Reading mutations in a minibinder against a DUF86 protein

The target is a DUF86 domain-containing protein from Cyanobacteriota: MNYDLSYLLDIAHLCQTILRLTNNMTREEFFNDERTYLAVLYEITVIGEVVKRLSPGFRENHPQIQWRQIAGMRDRLVHDYDEVKLDLVWQVVINYIPELLTYITPLLPSQSD

The starting design is a 91-residue minibinder: SKEEKAKKEIGKLFEEVGEAIQELEDVVKEEKENPGDKKLQKKYAKEKSKLYKKSFRLLEKILKASRLLGDDDFRKILRKASDIAVYIVSI

Modelled complex:
């Protein structure tokens, strides 16, 4: 069974969750909301792991997505596990998550989902 | 098997996270009953820190076990962990 579409649905759900968690936040509000930025970091980590389970063929067919960078994104966002690079996490939220969601949305089963 | 051992360890960590959630929810209830109590504010911060530590430890265990898990188990386990992480924001 090919799970690529299921994983794309999971990635879309995770992106939408991040956008919902950060909706109506300014950068300054995000930096001061530890509960939210830790949840966002958690969801980014989950996205990275889901990406690793996409088939190699699927990833090769969509080279516009930096799959390896997504898979390793959490490590670039955290110093020594305890210090979160909040400016970089914020850039992921405002730029990369919307771009990823926009790219994969046409690939999803559309209708009643 | 390695898969069964991993799922058992993940299950135990889900239980530990659930217990930590309950402890934090109990503190929140006490804060509602005693607004402005600085001792309860410190207890909240401590229990929140413990909950996040356990939550990320759960995630790291899932990541280390990822290749041992079939796709159906992986999706269910990660979705449950993600739902918990989101729920924690609301506490």
């Amino acid at each position: 069974m090919n799970y690529d579409l299921s994983y794309l649905l999971d990635i879309a759900h995770l992106c939408q969750t991040i956008l919902r968690l950060t909706n109506n936040m300014t950068r300054e509000e995000f930096f001061n909301d530890e509960r939210t930025y830790l949840a966002v970091l958690y969801e980014i980590t989950v996205i990275g792991e889901v990406v690793k389970r996409l088939s190699p063929g699927f990833r090769e067919n969509h080279p516009q997505i930096q799959w390896r960078q997504i898979a390793g994104m959490r490590d670039r966002l955290v110093h020594d596990y305890d210090e979160v690079k909040l400016d970089l996490v914020w850039q992921v939220v405002i730029n990369y998550i919307p771009e990823l969601l926009t790219y994969i949305t046409p690939l999803l089963p559309s209708q009643s989902d | 098997s390695k898969e069964e051992k991993a799922k058992k360890e993940i299950g135990k960590l889900f239980e530990e996270v659930g217990e930590a959630i309950q402890e934090l929810e109990d503190v929140v209830k006490e804060e509602k009953e005693n607004p402005g109590d600085k001792k309860l504010q410190k207890k909240y911060a401590k229990e929140k820190s413990k909950l996040y530590k356990k939550s990320f430890r759960l995630l790291e265990k899932i990541l280390k076990a990822s290749r041992l898990l079939g796709d159906d188990d992986f999706r269910k386990i990660l979705r449950k962990a993600s739902d918990i992480a989101v729920y924690i924001v609301s506490i």

The site is a helical surface of the target, with nonpolar and aromatic side chains such as Y7, L38, Y42 and V46 among charged ones such as D10, R35, E43, E49 and R53. The binder meets it mainly with helices 2 and 3. All structures and effects on binding described here come from computational prediction, not from experiment. Each trial mutates the running best, initially the starting design.

Trial 1. What does S to H at position 82, in binder helix 3, do?

Result: The variant ranks lower. Histidine keeps serine's hydrogen bond to target E43, adds one to H13 and presses against L14 and T17. However, binder S55, S66 and R79 lose contacts, suggesting that the ring fits at its neighbours' expense.

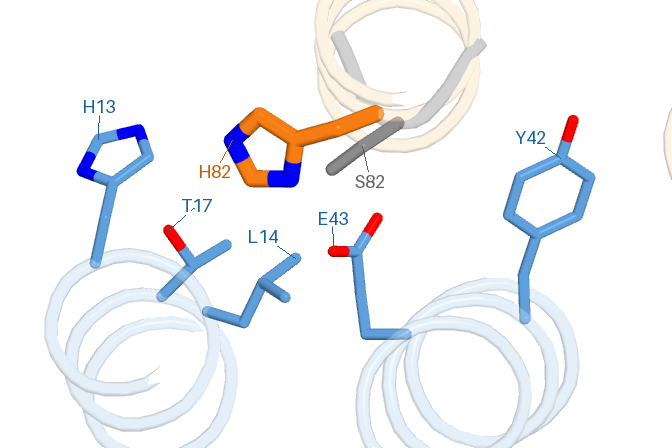
S to H at position 82 beside target H13, T17 and E43, with the old side chain gray, the new one orange and target residues blue. In every panel, a dashed line is a polar contact in that particular model; a bond that most other predictions lack is treated as absent in the text.

Trial 2. What about A to W at position 85 with V to Q at position 89, further along helix 3?

Result: The pair is predicted to destabilize the complex greatly. Alanine touches target Y42, whereas tryptophan also reaches L38 and A39, and glutamine stays against target R35. The binder shifts, perhaps to accommodate the bulky indole, and helix 2 loses contacts.

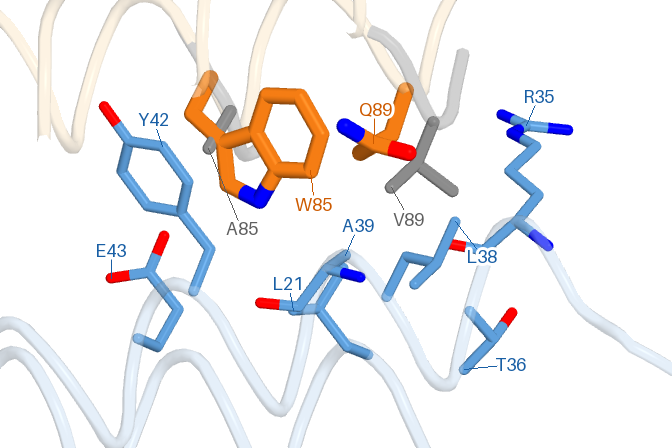
A to W at position 85 and V to Q at position 89, near target R35, A39 and Y42.

Trial 3. How does D to P at position 71, at the start of helix 3, fare?

Result: It ranks far lower. Aspartate forms a salt bridge with target R53 and a hydrogen bond to Y7. Proline can supply neither and rests only against target Y3, which probably explains the drop.

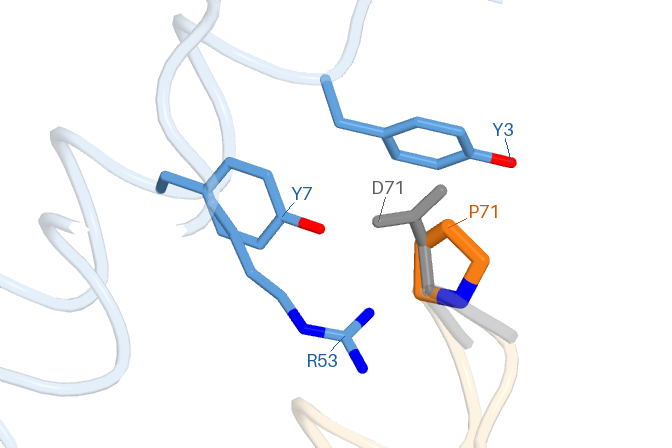
D to P at position 71, with target Y3, Y7 and R53.

Trial 4. What follows from E to Y at position 60 in helix 2 and F to Y at position 74 in helix 3?

Result: The mutations are predicted to impair binding severely, and no reliable pose emerges. Binder E60 is peripheral, but F74 nestles among target Y7, E49, V50 and R53, where an added hydroxyl may fit poorly.

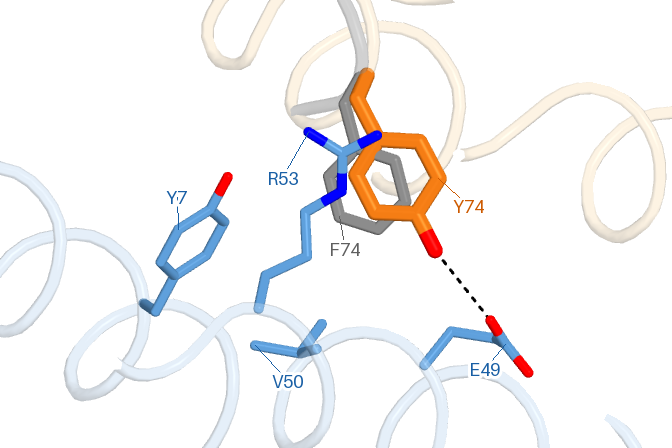
F to Y at position 74, with target Y7, E49, V50 and R53.

Trial 5. What if D to P at position 71 accompanies S to H at position 82?

Result: The combination ranks far lower. The binder cannot be placed with confidence, so its contacts are unknown, but each mutation is also unfavorable alone.

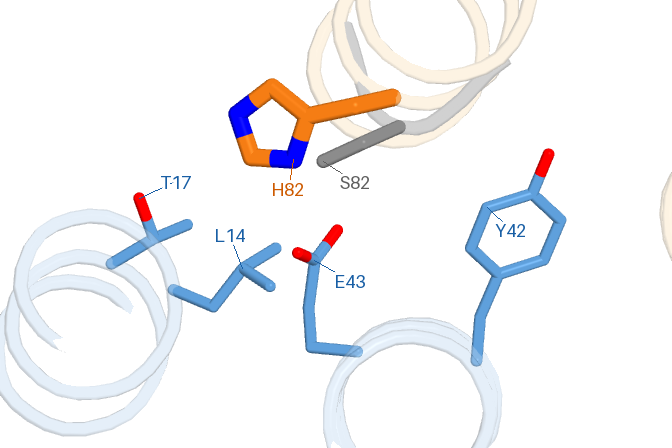
S to H at position 82, with target L14, T17, Y42 and E43.

Trial 6. How about Y to K at position 52 in helix 2, with I to D at position 91, the binder's last residue?

Result: The variant ranks lower. Lysine gains a salt bridge to target E34 but gives up tyrosine's packing against target R35 and its hydrogen bond to that residue's backbone. Position 91 only grazes the target either way, so the lost tyrosine is the likelier cause.

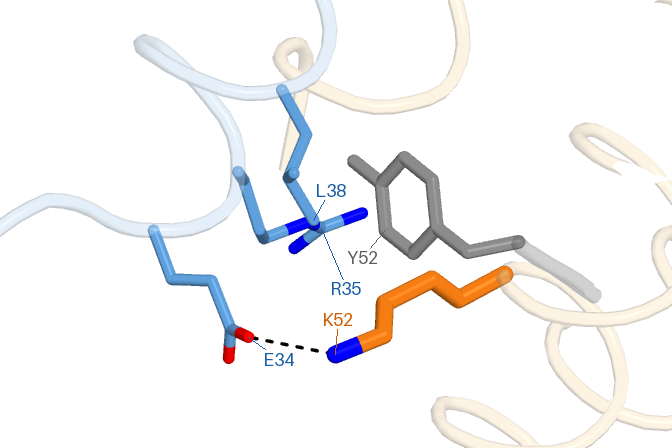
Y to K at position 52, with target E34, R35 and L38.

Trial 7. What happens with Y to Q at position 52 and F to Y at position 74?

Result: This is predicted to destabilize the complex greatly. Aromatic residues change on both contact helices, and without a dependable pose their effects cannot be traced.

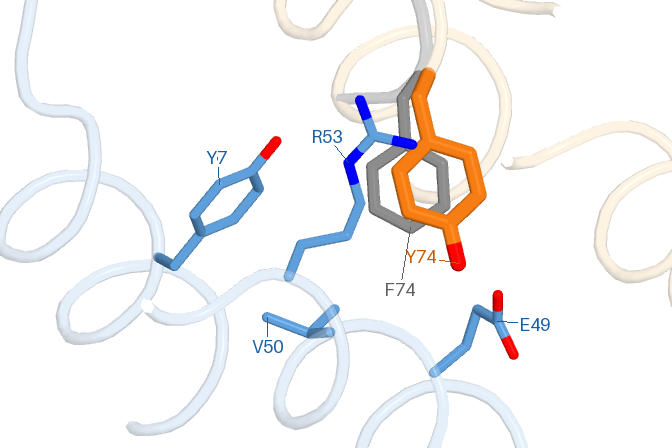
F to Y at position 74, overlaid on the earlier design's pose near target Y7, E49, V50 and R53.

Trial 8. What does R to L at position 75, in helix 3, do?

Result: It is predicted to impair binding sharply. Arginine lies along target S6 and Y7 and pairs with D10. Leucine instead meets target V50 and R53 in a shifted pose, suggesting that the salt bridge helps hold the binder in register.

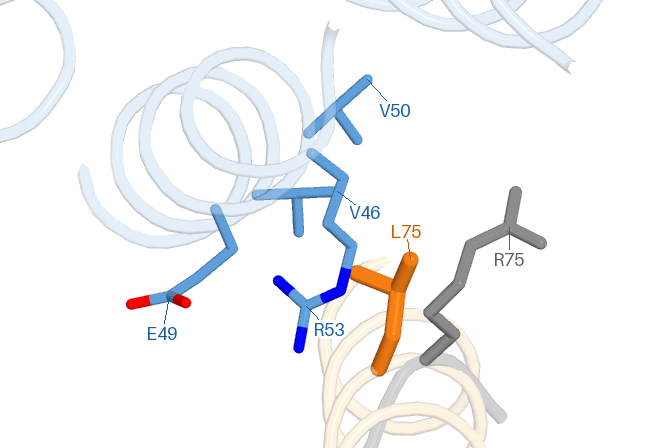
R to L at position 75, with the old binder overlaid on the new pose near target V50 and R53.

Trial 9. What comes of A to M at position 85 with V to A at position 86?

Result: The pair is predicted to stabilize the complex greatly and is carried forward in the running best. Methionine keeps the contact with target Y42 and extends to A39, plausibly filling space that alanine leaves empty. Position 86 only skims the target before and after, though this trial cannot divide the credit.

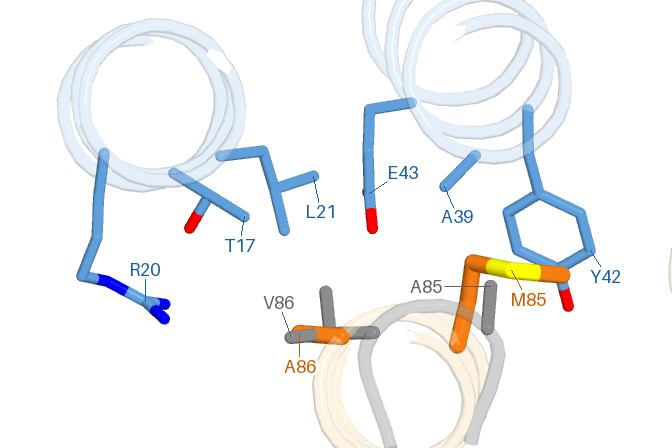
A to M at position 85 and V to A at position 86, near target T17, A39, Y42 and E43.

Trial 10. How do D to E at position 71 and F to Y at position 74 fare?

Result: The variant ranks far lower. Glutamate preserves the polar links to target Y7 and R53. Tyrosine hydrogen-bonds to target E49 but packs against R53 alone, and binder L69 and D72 lose hydrogen bonds. The longer side chains may crowd this corner.

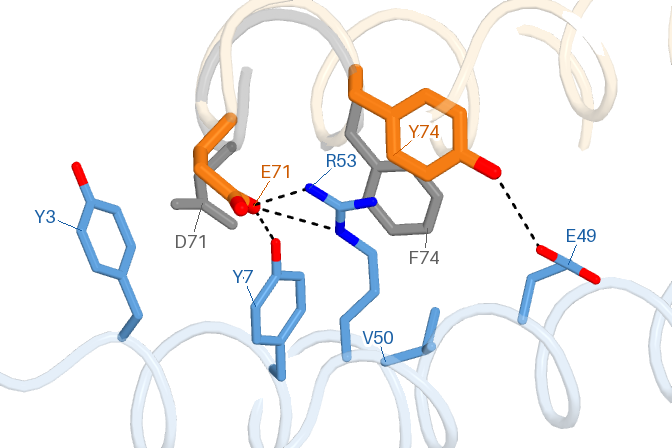
D to E at position 71 and F to Y at position 74, with target Y7, E49 and R53.

Trial 11. What does S to H at position 82 do in the current running best?

Result: It ranks far lower. Histidine again adds contacts with target H13, L14 and T17, while binder R79 loses its hold on H13. More contact at one position need not improve the whole interface.

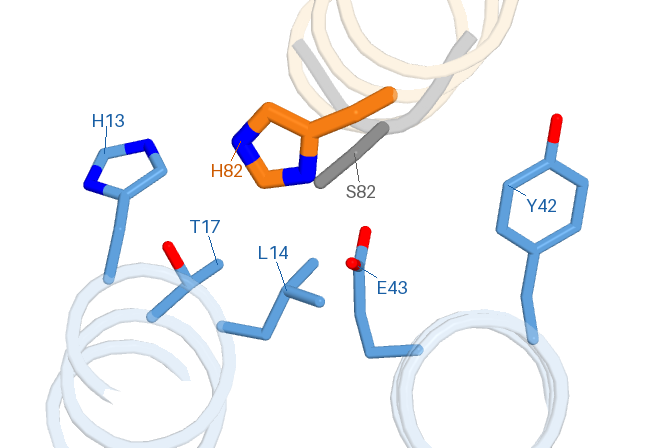
S to H at position 82, with target H13, L14, T17 and E43.

Trial 12. What about R to H at position 75 with M to Y at position 85?

Result: These are predicted to impair binding severely, leaving the pose uncertain. Histidine, shorter and mostly neutral, is unlikely to replace the salt bridge to target D10, and a rigid tyrosine may not fit beside target A39 and Y42.

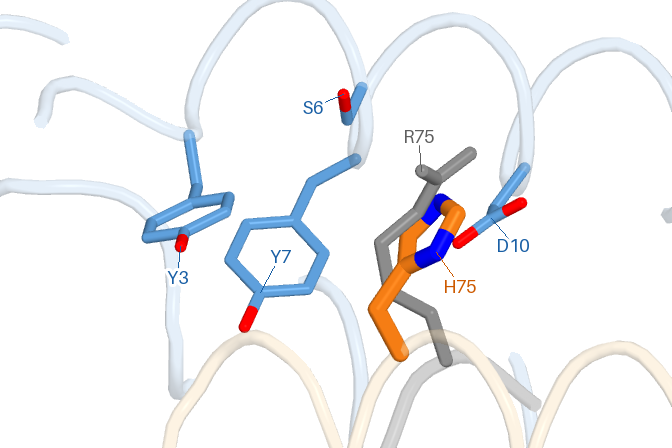
R to H at position 75, with target S6, Y7 and D10.

Trial 13. What is the effect of L to M at position 63 in helix 2 and R to K at position 79 in helix 3?

Result: The variant ranks lower. Methionine keeps leucine's contact with target E49 and adds T45, but lysine loses arginine's hydrogen bond and packing with target H13. That loss may outweigh the gain.

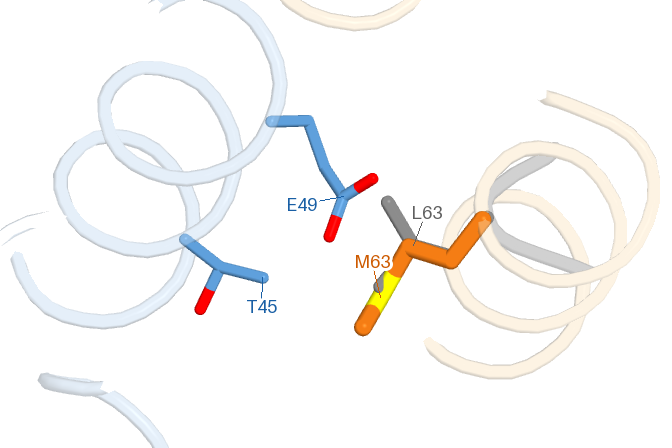
L to M at position 63, with target T45 and E49.

Trial 14. How does D to H at position 83, in helix 3, fare?

Result: It is predicted to destabilize the complex. Aspartate only brushes target H13 and histidine makes no lasting contact, yet binder R79 lets go of H13. The aspartate may help orient that arginine from one helical turn away.

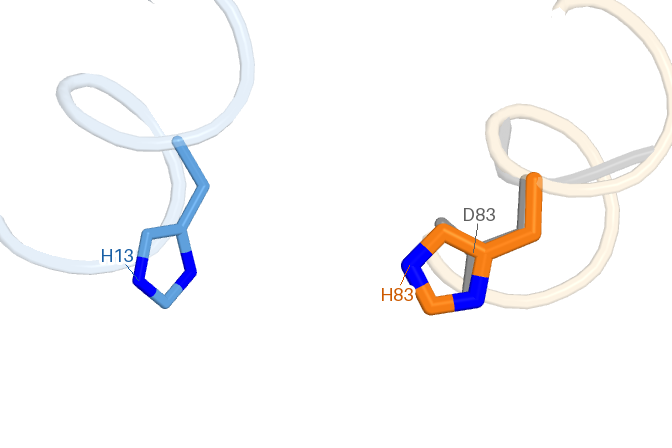
D to H at position 83, with target H13.

Trial 15. What if G to S at position 70, in the loop before helix 3, joins D to P at position 71?

Result: The pair ranks far lower. Position 70 remains marginal to target R53, while proline again forfeits the bonds to target Y7 and R53, probably the main cost.

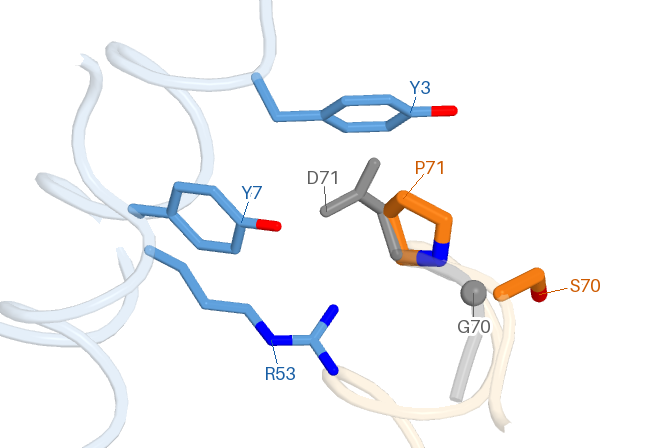
G to S at position 70 and D to P at position 71, with target Y3, Y7 and R53.

Trial 16. What follows from F to L at position 56 in helix 2 and R to T at position 75?

Result: They are predicted to impair binding greatly, and no trustworthy pose is found. The mutations remove a ring that lies against target L38 and Y42 and the charge that pairs with target D10. Either loss could matter.

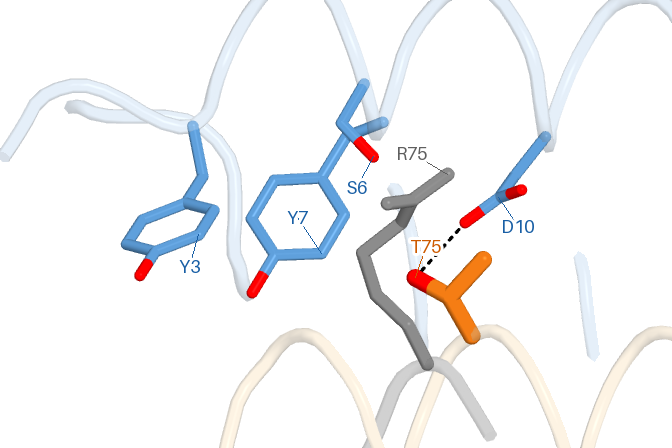
R to T at position 75, with target S6, Y7 and D10.

Trial 17. What does M to I at position 85 do?

Result: It ranks far lower. Isoleucine still touches target A39 and Y42, but binder Y52 loses its packing against target L38. This isolates the value of methionine, whose unbranched, flexible chain probably fits better.

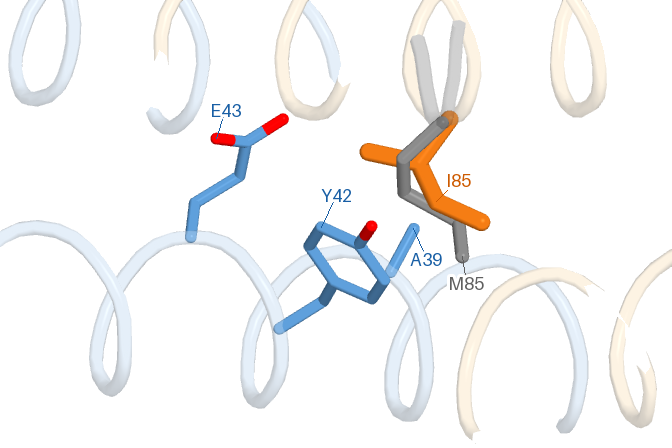
M to I at position 85, with target A39, Y42 and E43.

Trial 18. How does F to W at position 74 fare?

Result: It is predicted to destabilize the complex greatly. Tryptophan touches the same target residues as phenylalanine, but the backbone of binder L69 loses its bond to target R53, and binder D71 no longer packs against target Y7. The larger ring may push these neighbours aside.

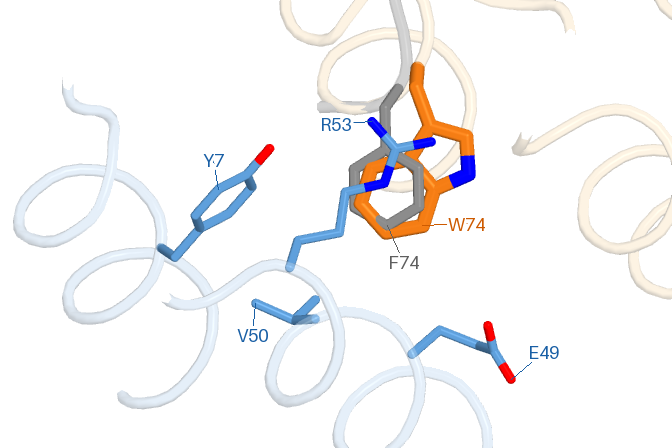
F to W at position 74, with target Y7, E49, V50 and R53.

Trial 19. What about F to M at position 74?

Result: It is predicted to improve binding and joins the running best. Methionine packs only against target R53, yet binder S66 regains a hydrogen bond to that arginine, and binder R75 gains one to the backbone of target S6. A slimmer side chain may let the surrounding polar groups settle.

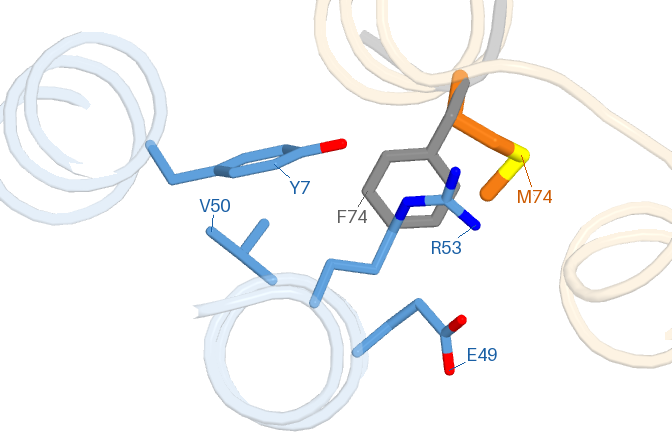
F to M at position 74, with target Y7, E49, V50 and R53.

The overall best design carries F to M at position 74, A to M at position 85 and V to A at position 86. It ranks far higher than the start, with a confidently predicted interface.

Its sequence is: SKEEKAKKEIGKLFEEVGEAIQELEDVVKEEKENPGDKKLQKKYAKEKSKLYKKSFRLLEKILKASRLLGDDDMRKILRKASDIMAYIVSI

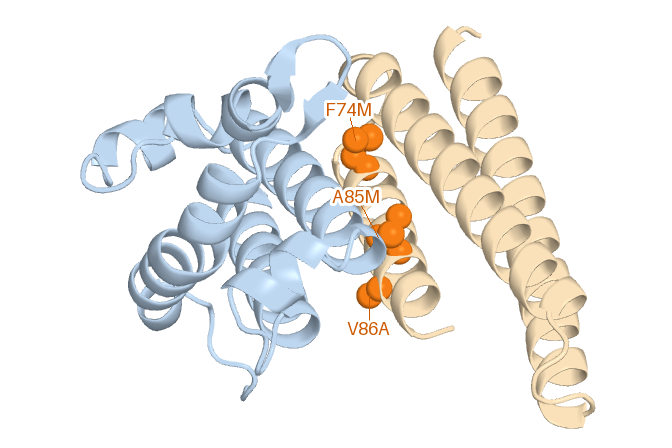
The final complex, with the target pale blue, the binder pale orange and side chains that differ from the start as orange spheres.

Against this target, the predictions favor a binder with charged anchors early in helix 3: aspartate at position 71 for target R53 and Y7, and arginine at 75 for target D10. They favor flexible methionines at 74, against target R53, and at 85, against target A39 and Y42. Between these, a small serine at 82 suits target E43, and arginine at 79, perhaps supported by binder D83, suits target H13. On helix 2, the best design retains Y52, F56 and L59 to cover the target patch around L38 and Y42.

The predictions disfavor proline at 71, tryptophan at 74, leucine at 75, histidine at 82 or 83, and isoleucine at 85. Tyrosine at 74 and large aromatics at 85 also look unfavorable, although they appear only alongside other mutations.